# Side-chain changes in a minibinder against [ribosomal protein bS18]-alanine N-acetyltransferase

Target sequence: MIRAAQQSDLEAIMQVEQAAHSHPWAASIMQRYLEKPDVCWVLEYQQRVVAHAVVSVIADQAELLTIAVHPDYQGQGFGKQMAQQVIAVANAASAEQLFLEVRESNASAIALYELLGFCETGRRRNYYPTSGGREDALLFALPLL

Starting binder sequence: QERVRALEREIDGGRATIHFFIRNGRVISLVLFENGRSYFSREYLEKYKGMTEEEAVEAAERQ

Predicted structure:
């Protein structure tokens, strides 16, 4: 079940964020987004938060700022369900485009975004840190209905 | 039948790329990429929306 996140979800969200990302957001940053209505979303499975997303809509433009599925729950379609919820939120807010950034090495996320209709519209060189250096970010956009 | 057409142009003294989103041969939306950032512009959309791909490219090249 996907629902809007509440402040009481912060600890569970941060456990997922820290498990899923090599360079997770700080809890203070996540907390600031939780203060905004309809920005943070969680997927509950078996009474646990197993995925989350943060989507921001300003004027005609939506951005998927972060998305994570706990590693123990990946490969079960939860990432797709979360991404579809993000698209629905952006559409409900009447955004014209939904933007995201993704590590060029994240082949599974790229495949998912392409399946959902996102197209590459840019690249930021050496944007993301890695264990041995840095890698590019791919910029994707989805025109909304 | 969906595709993206990218076109580089000089805008305000800088290089930018216009990505036209094409459906059924016509522009339905666009994204600008400039200085490492992708963004939406309603002004640009209103100018190009509904044009055929060829019309949009010709109009952009005349700027």
């Amino acid at each position: 079940m996907i629902r809007a996140a509440q402040q009481s979800d912060l600890e569970a969200i941060m456990q997922v964020e820290q498990a899923a990302h090599s360079h997770p957001w700080a809890a203070s940053i996540m907390q600031r987004y939780l203060e905004k209505p309809d920005v943070c979303w969680v997927l509950e499975y078996q009474q646990r938060v197993v995925a989350h997303a943060v989507v921001s809509v300003i004027a005609d433009q939506a951005e998927l700022l972060t998305i994570a599925v706990h590693p123990d729950y990946q490969g079960q379609g939860f990432g797709k369900q979360m991404a579809q919820q993000v698209i629905a939120v952006a559409n409900a807010a009447s955004a014209e485009q939904l933007f995201l950034e993704v590590r060029e090495s994240n082949a599974s996320a790229i495949a998912l975004y392409e399946l959902l209709g996102f197209c590459e519209t840019g690249r930021r060189r050496n944007y993301y840190p890695t264990s041995g250096g840095r890698e590019d970010a791919l910029l994707f956009a989805l025109p909304l209905l | 039948q969906e595709r993206v057409r990218a076109l580089e142009r000089e805008i305000d003294g800088g290089r930018a790329t216009i990505h036209f989103f094409i459906r059924n041969g016509r522009v339905i939306s666009l994204v600008l990429f400039e200085n490492g950032r992708s963004y939406f512009s309603r002004e640009y959309l209103e100018k190009y929306k509904g044009m055929t791909e060829e019309e949009a490219v010709e109009a952009a090249e005349r700027q």

The target is the [ribosomal protein bS18]-alanine N-acetyltransferase of Gammaproteobacteria. The site lies mainly on its strands, which present Gln97, Phe99, Cys119, Thr121, Leu139 and Pro143, with the acidic loop residues Asp60 and Glu96 alongside. The 63-residue binder meets this surface largely through its own strands.

All structures and binding outcomes are computed predictions for each variant, not measurements. The binder residues discussed are numbered 42 or below, and the target residues 60 or above.

## Phe21→Tyr/Arg37→Ala/Arg42→Lys

In the starting binder, Phe21 on strand 2 rests against target Cys119, Thr121, Ala141 and Pro143. Arg37 on strand 4 grazes Arg124 and Leu139, and Arg42 on helix 1 forms salt bridges with Asp60 and Glu96. The binder with these three changes is predicted to underperform the starting design by a wide margin. It has no reliable placement on the target, so no single change can be blamed.

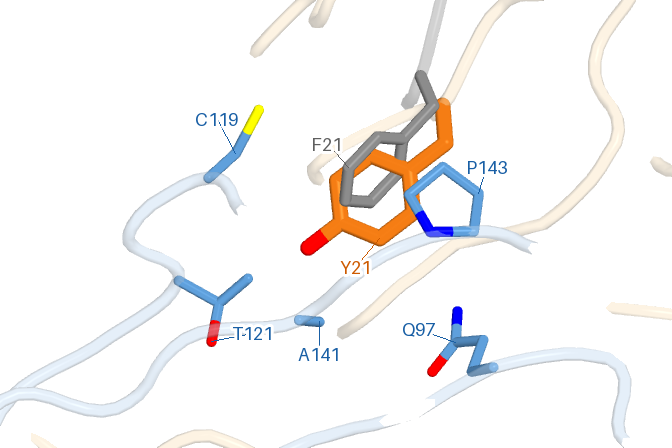
Phe21→Tyr near target Cys119, Thr121, Ala141 and Pro143, with the old side chain gray, the new one orange and target residues blue. Dashes in these pictures mark polar contacts in a single prediction; the description keeps to bonds found in a majority of the models.

## Phe33→Tyr/Ser38→Ile/Phe40→Tyr

Phe33 on strand 3 contacts target Gly122 and Leu139, while Ser38 on strand 4 touches Phe99 and hydrogen-bonds to Thr121. The loop residue Phe40 lies against Asp60, Glu96, Gln97 and Phe99. This candidate's modelled binding falls far short of the starting design's, and its position is uncertain. Isoleucine cannot make serine's side-chain hydrogen bonds, though the two tyrosine hydroxyls may also contribute.

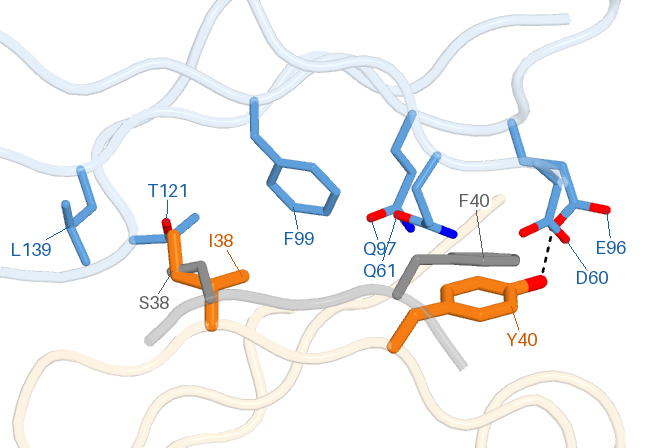
Phe40→Tyr and Ser38→Ile with target Asp60, Glu96, Gln97, Phe99 and Thr121.

## Phe33→Asn

This change replaces the ring lying against target Gly122 and Leu139 with a small amide. Introducing it keeps predicted affinity about the same, and it is not retained. Asn33 hydrogen-bonds to the Thr121 backbone, as binder His19 now does, while Ser38 loses its bond to that backbone and Arg37 comes near the like-charged Arg124. These gains and losses plausibly cancel.

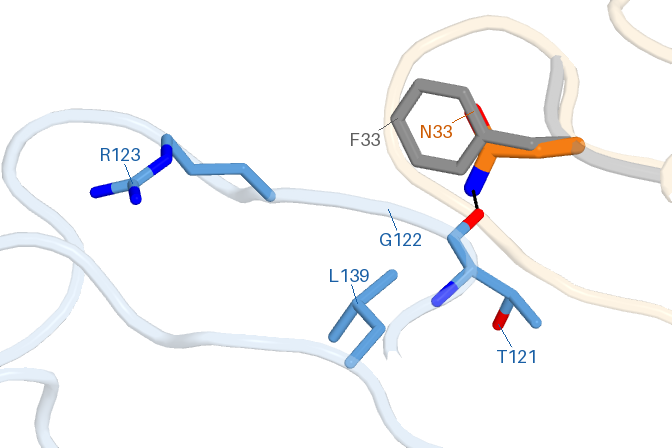
Phe33→Asn with target Thr121, Gly122, Arg123 and Leu139.

## Val4→Met/Ile28→Val/Arg42→Asn

Val4 on strand 1 contacts target Cys119, Ile28 on strand 3 brushes Pro143, and Arg42 pairs with the two acidic residues. As a result of these changes, much of the predicted affinity is lost. No dependable bound structure emerges. Removing the charge at position 42 is a possible cause, but its effect cannot be separated from the others.

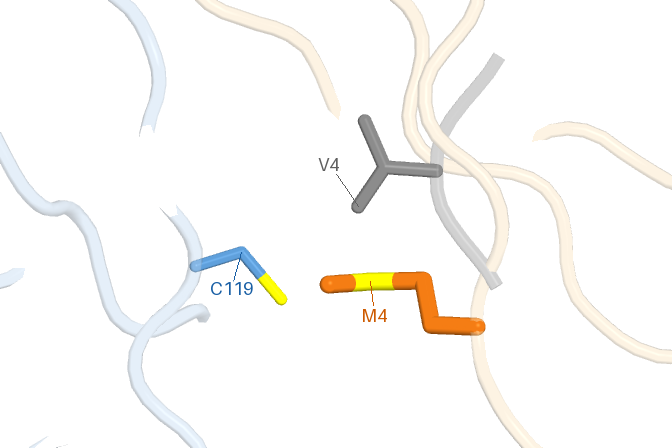
Val4→Met beside target Cys119, with the variant laid onto the earlier design's pose.

## Phe21→Arg/Gly36→Phe/Arg42→Met

Phe21 covers the largely nonpolar patch around target Cys119, the loop residue Gly36 bonds through its backbone to Arg124, and Arg42 supplies the salt bridges. With all three replaced, computed binding gets much worse. The new contacts cannot be assigned with confidence. A charge on a nonpolar patch, a less flexible loop and the missing salt bridges could each play a part.

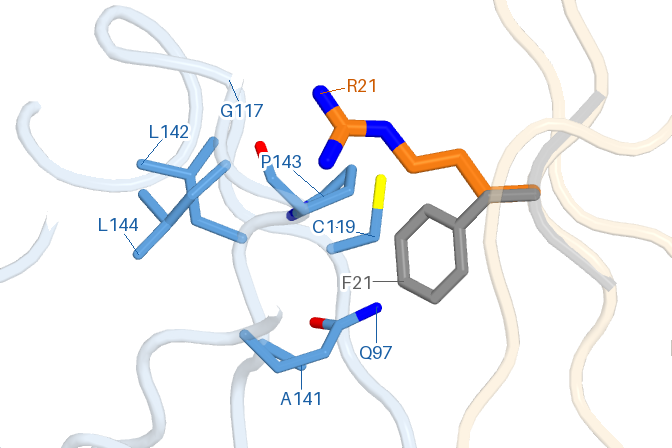
Phe21→Arg near target Cys119, Ala141 and Pro143, with the variant laid onto the earlier design's pose.

## Ser38→Pro

Ser38 hydrogen-bonds to both the side chain and the backbone of target Thr121. According to the prediction, the proline variant binds far worse than the starting design, with no well-defined placement. Proline lacks both a hydroxyl and a backbone NH, so it probably gives up those bonds and distorts strand 4.

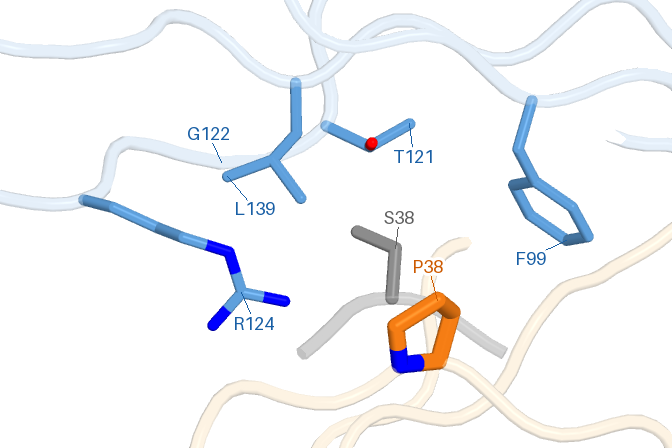
Ser38→Pro with target Phe99, Thr121 and Leu139.

## Arg42→His

Arg42 lies against target Glu96 and pairs with both it and Asp60. The binder with histidine here is expected to underperform the starting design severely. Its contacts are unresolved, but histidine is shorter and mostly uncharged, so it is unlikely to bridge both carboxylates.

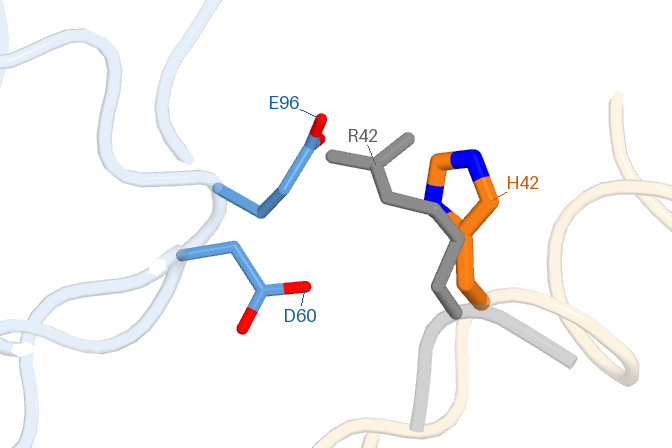
Arg42→His with target Asp60 and Glu96.

## Ser38→Gln

This change lengthens the polar side chain that touches target Phe99 and bonds to Thr121. The variant's predicted binding outperforms that of the starting design, and it becomes the best design so far.

Gln38 contacts Phe99 and Leu139, keeps a bond to the Thr121 side chain, and hydrogen-bonds to the backbones of Leu100 and Phe140. Binder His19 takes over bonding to the Thr121 backbone, while Phe40 loses contact with Phe99. The likely advantage is reach: glutamine's amide can both donate and accept hydrogen bonds at backbone groups too distant for serine.

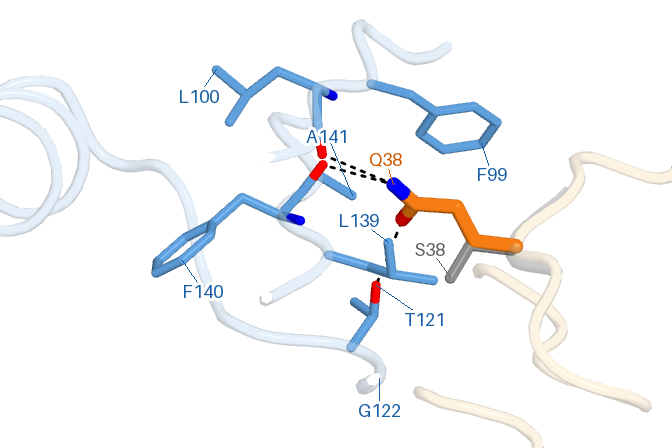
Ser38→Gln with target Phe99, Leu100, Thr121, Leu139 and Phe140.

## Arg42→Leu

With Gln38 in place, leucine replaces the arginine that bridges target Asp60 and Glu96. Introducing it lowers predicted affinity relative to the best design so far. Leu42 only skims Asp60. Elsewhere, binder Ala6 replaces Val4 against Cys119, and Leu30 gains a backbone bond to Gln97. These adjustments apparently do not make up for the lost charge pairing.

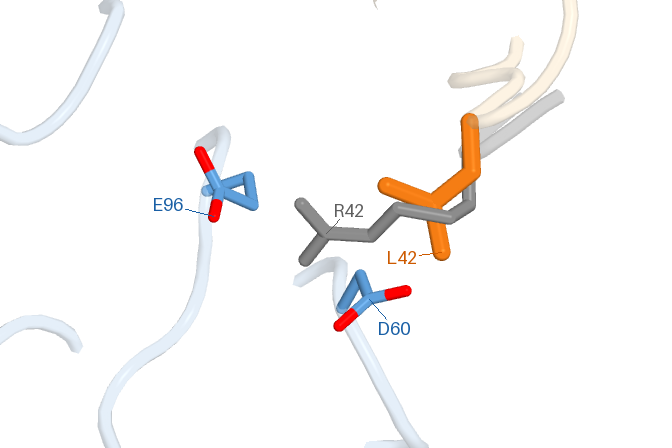
Arg42→Leu with target Asp60 and Glu96.

## Leu30→Lys/Arg37→Phe/Arg42→His

Leu30 on strand 3 lightly touches target Gln97, Arg37 grazes Arg124 and Leu139, and Arg42 holds the acidic pair. These changes bring a large loss of computed affinity against the best design so far, leaving no trustworthy pose. His42 was damaging alone in the starting design and may be enough to explain this, although the other two changes are untested singly.

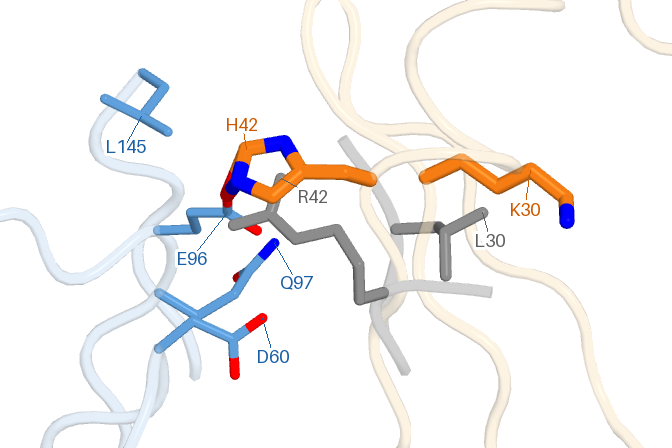
Arg42→His and Leu30→Lys with target Asp60, Glu96, Gln97 and Leu145.

## Glu2→Ile

Glu2 sits in a loop near the binder's N-terminus and has no consistent target contact. With isoleucine here, modelled binding gets better, and Ile2 joins Gln38 in the best design so far. Ile2 makes only marginal contact with target Pro143. A nonpolar residue may suit that neighbour better than a carboxylate, but so light a contact does not fully explain the gain.

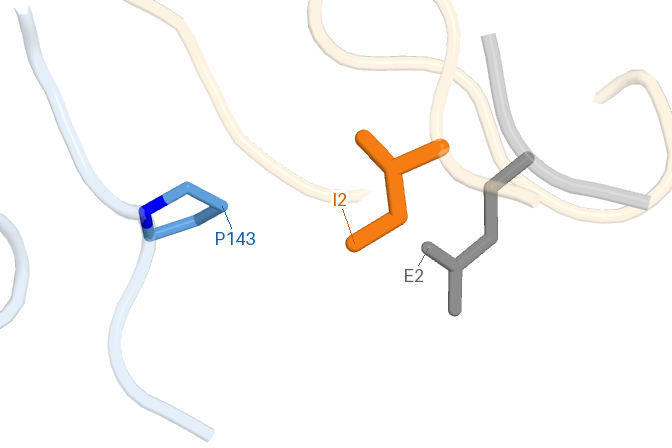
Glu2→Ile with target Pro143.

## Phe33→Asn alongside Ile2 and Gln38

Phe33, still against target Gly122 and Leu139, is again replaced by asparagine. According to the prediction, this candidate binds about as well as the best design so far, and it is set aside. Asn33 again bonds to the Thr121 backbone, which suggests an even trade of packing for a hydrogen bond.

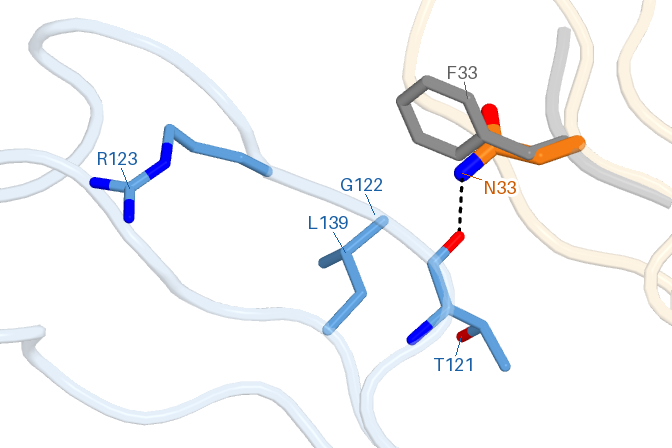
Phe33→Asn with target Thr121, Gly122, Arg123 and Leu139.

## Gly25→Asn

Gly25 lies in a loop and makes no lasting contact with the target. The binder with asparagine here roughly matches the best design so far in predicted binding, and the change is not kept. Asn25 finds no steady partner either, which probably accounts for the lack of effect.

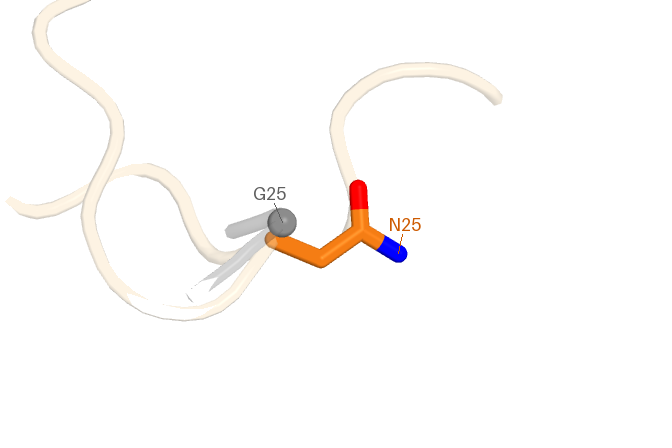
Gly25→Asn, with no target residue close enough to be drawn.

## Phe40→Asn

Phe40 lies against target Asp60, Glu96 and Gln97, and its backbone bonds to Gln61. The asparagine variant's computed binding falls far below that of the best design so far. Asn40 hydrogen-bonds to Asp60 and Gln97, and binder Leu30 gains a backbone bond to Gln97, but Arg42 loses both salt bridges. The ring therefore seems to help position Arg42 as well as providing packing, a role the new polar contacts do not fill.

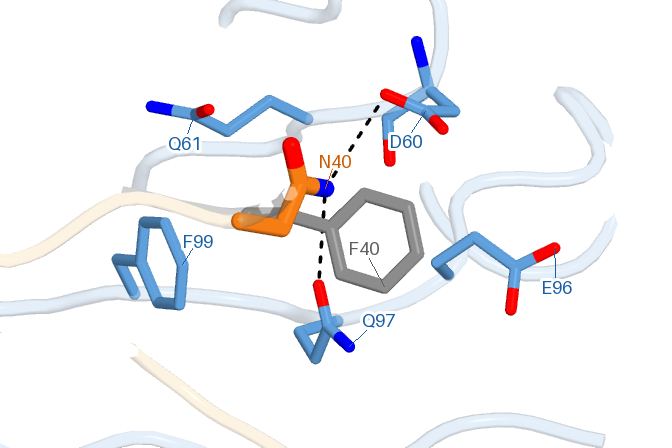
Phe40→Asn with target Asp60, Gln61, Glu96, Gln97 and Phe99.

## His19→Tyr/Ile28→Val/Phe33→Asn

His19 on strand 2 touches target Thr121 and bonds to its backbone, Ile28 now has no stable contact, and Phe33 rests on Gly122 and Leu139. Introducing the three changes raises predicted affinity, and all are carried into the best design so far.

Tyr19 keeps both interactions with Thr121, Val28 contacts Leu145, and Asn33 bonds to the Thr121 backbone. Binder Leu30 also gains a backbone bond to Gln97. Since Asn33 alone makes little difference, the gain probably involves Tyr19, Val28 or the combination.

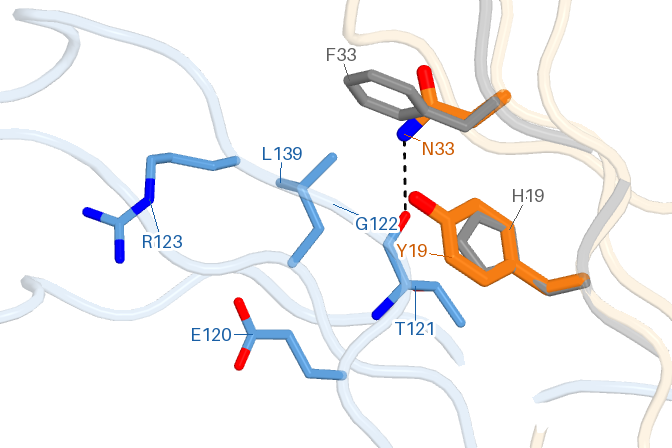
Phe33→Asn and His19→Tyr with target Glu120, Thr121, Gly122, Arg123 and Leu139.

## Val4→Ala

This change trims the strand 1 side chain that touches target Cys119. Predicted affinity is neither clearly gained nor lost against the best design so far, so Val4 stays. Ala4 still contacts Cys119, while binder Ile2 settles against Pro143 and Phe21 against Ala141. Closer packing by these residues may offset the smaller side chain.

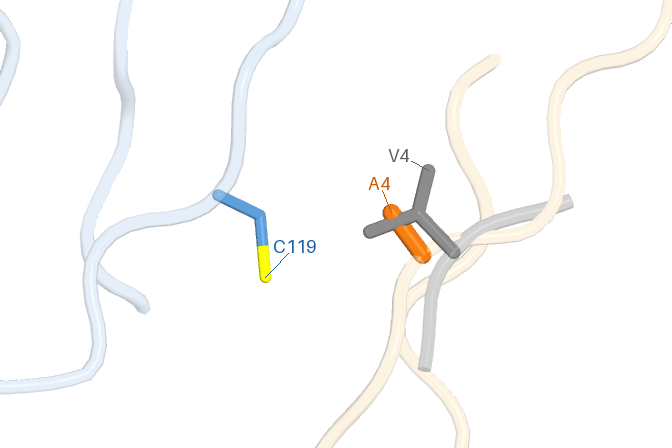
Val4→Ala with target Cys119.

## The final design

The best design overall carries Glu2→Ile/His19→Tyr/Ile28→Val/Phe33→Asn/Ser38→Gln. It is predicted to bind far better than the starting design, with a confidently modelled interface.

Final binder sequence: QIRVRALEREIDGGRATIYFFIRNGRVVSLVLNENGRQYFSREYLEKYKGMTEEEAVEAAERQ

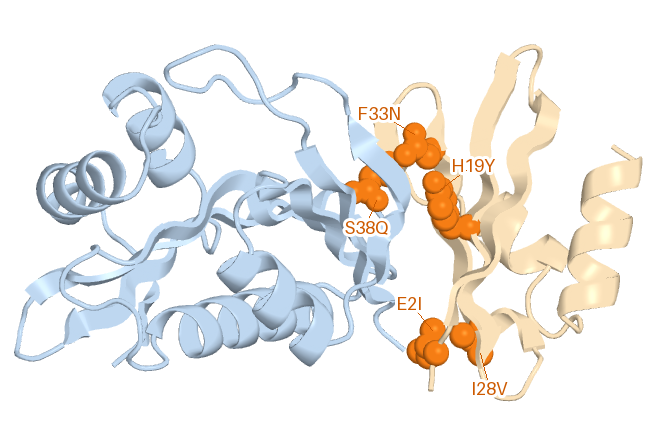
The whole final complex, with the target pale blue, the binder pale orange and side chains that differ from the start as orange spheres.

## What this target wants from a binder

At the centre of the site, the predictions favor side chains that hydrogen-bond to the backbone of the target's strands. Glutamine at binder position 38 is the clearest case, reaching Leu100 and Phe140. Tyr19 and Asn33 both engage Thr121, although asparagine alone does about as well as phenylalanine at 33. At the acidic loops, the predictions favor a long, positive arginine at 42, supported by phenylalanine at 40.

Nonpolar contacts complete the modelled interface: a small residue at 4 on Cys119, Phe21 across Cys119, Thr121 and Pro143, and Val28 on Leu145, with isoleucine preferred to glutamate at 2. Ser29 bonds to Gln97 and Val31 lies on Gln97, Phe99 and Thr121, but neither binder position is varied.

The predictions disfavor proline at 38, asparagine at 40, and histidine or leucine at 42. Every candidate lacking Arg42 fares worse. So do both that replace Phe21, but these also replace Arg42, which leaves the needs of position 21 unsettled.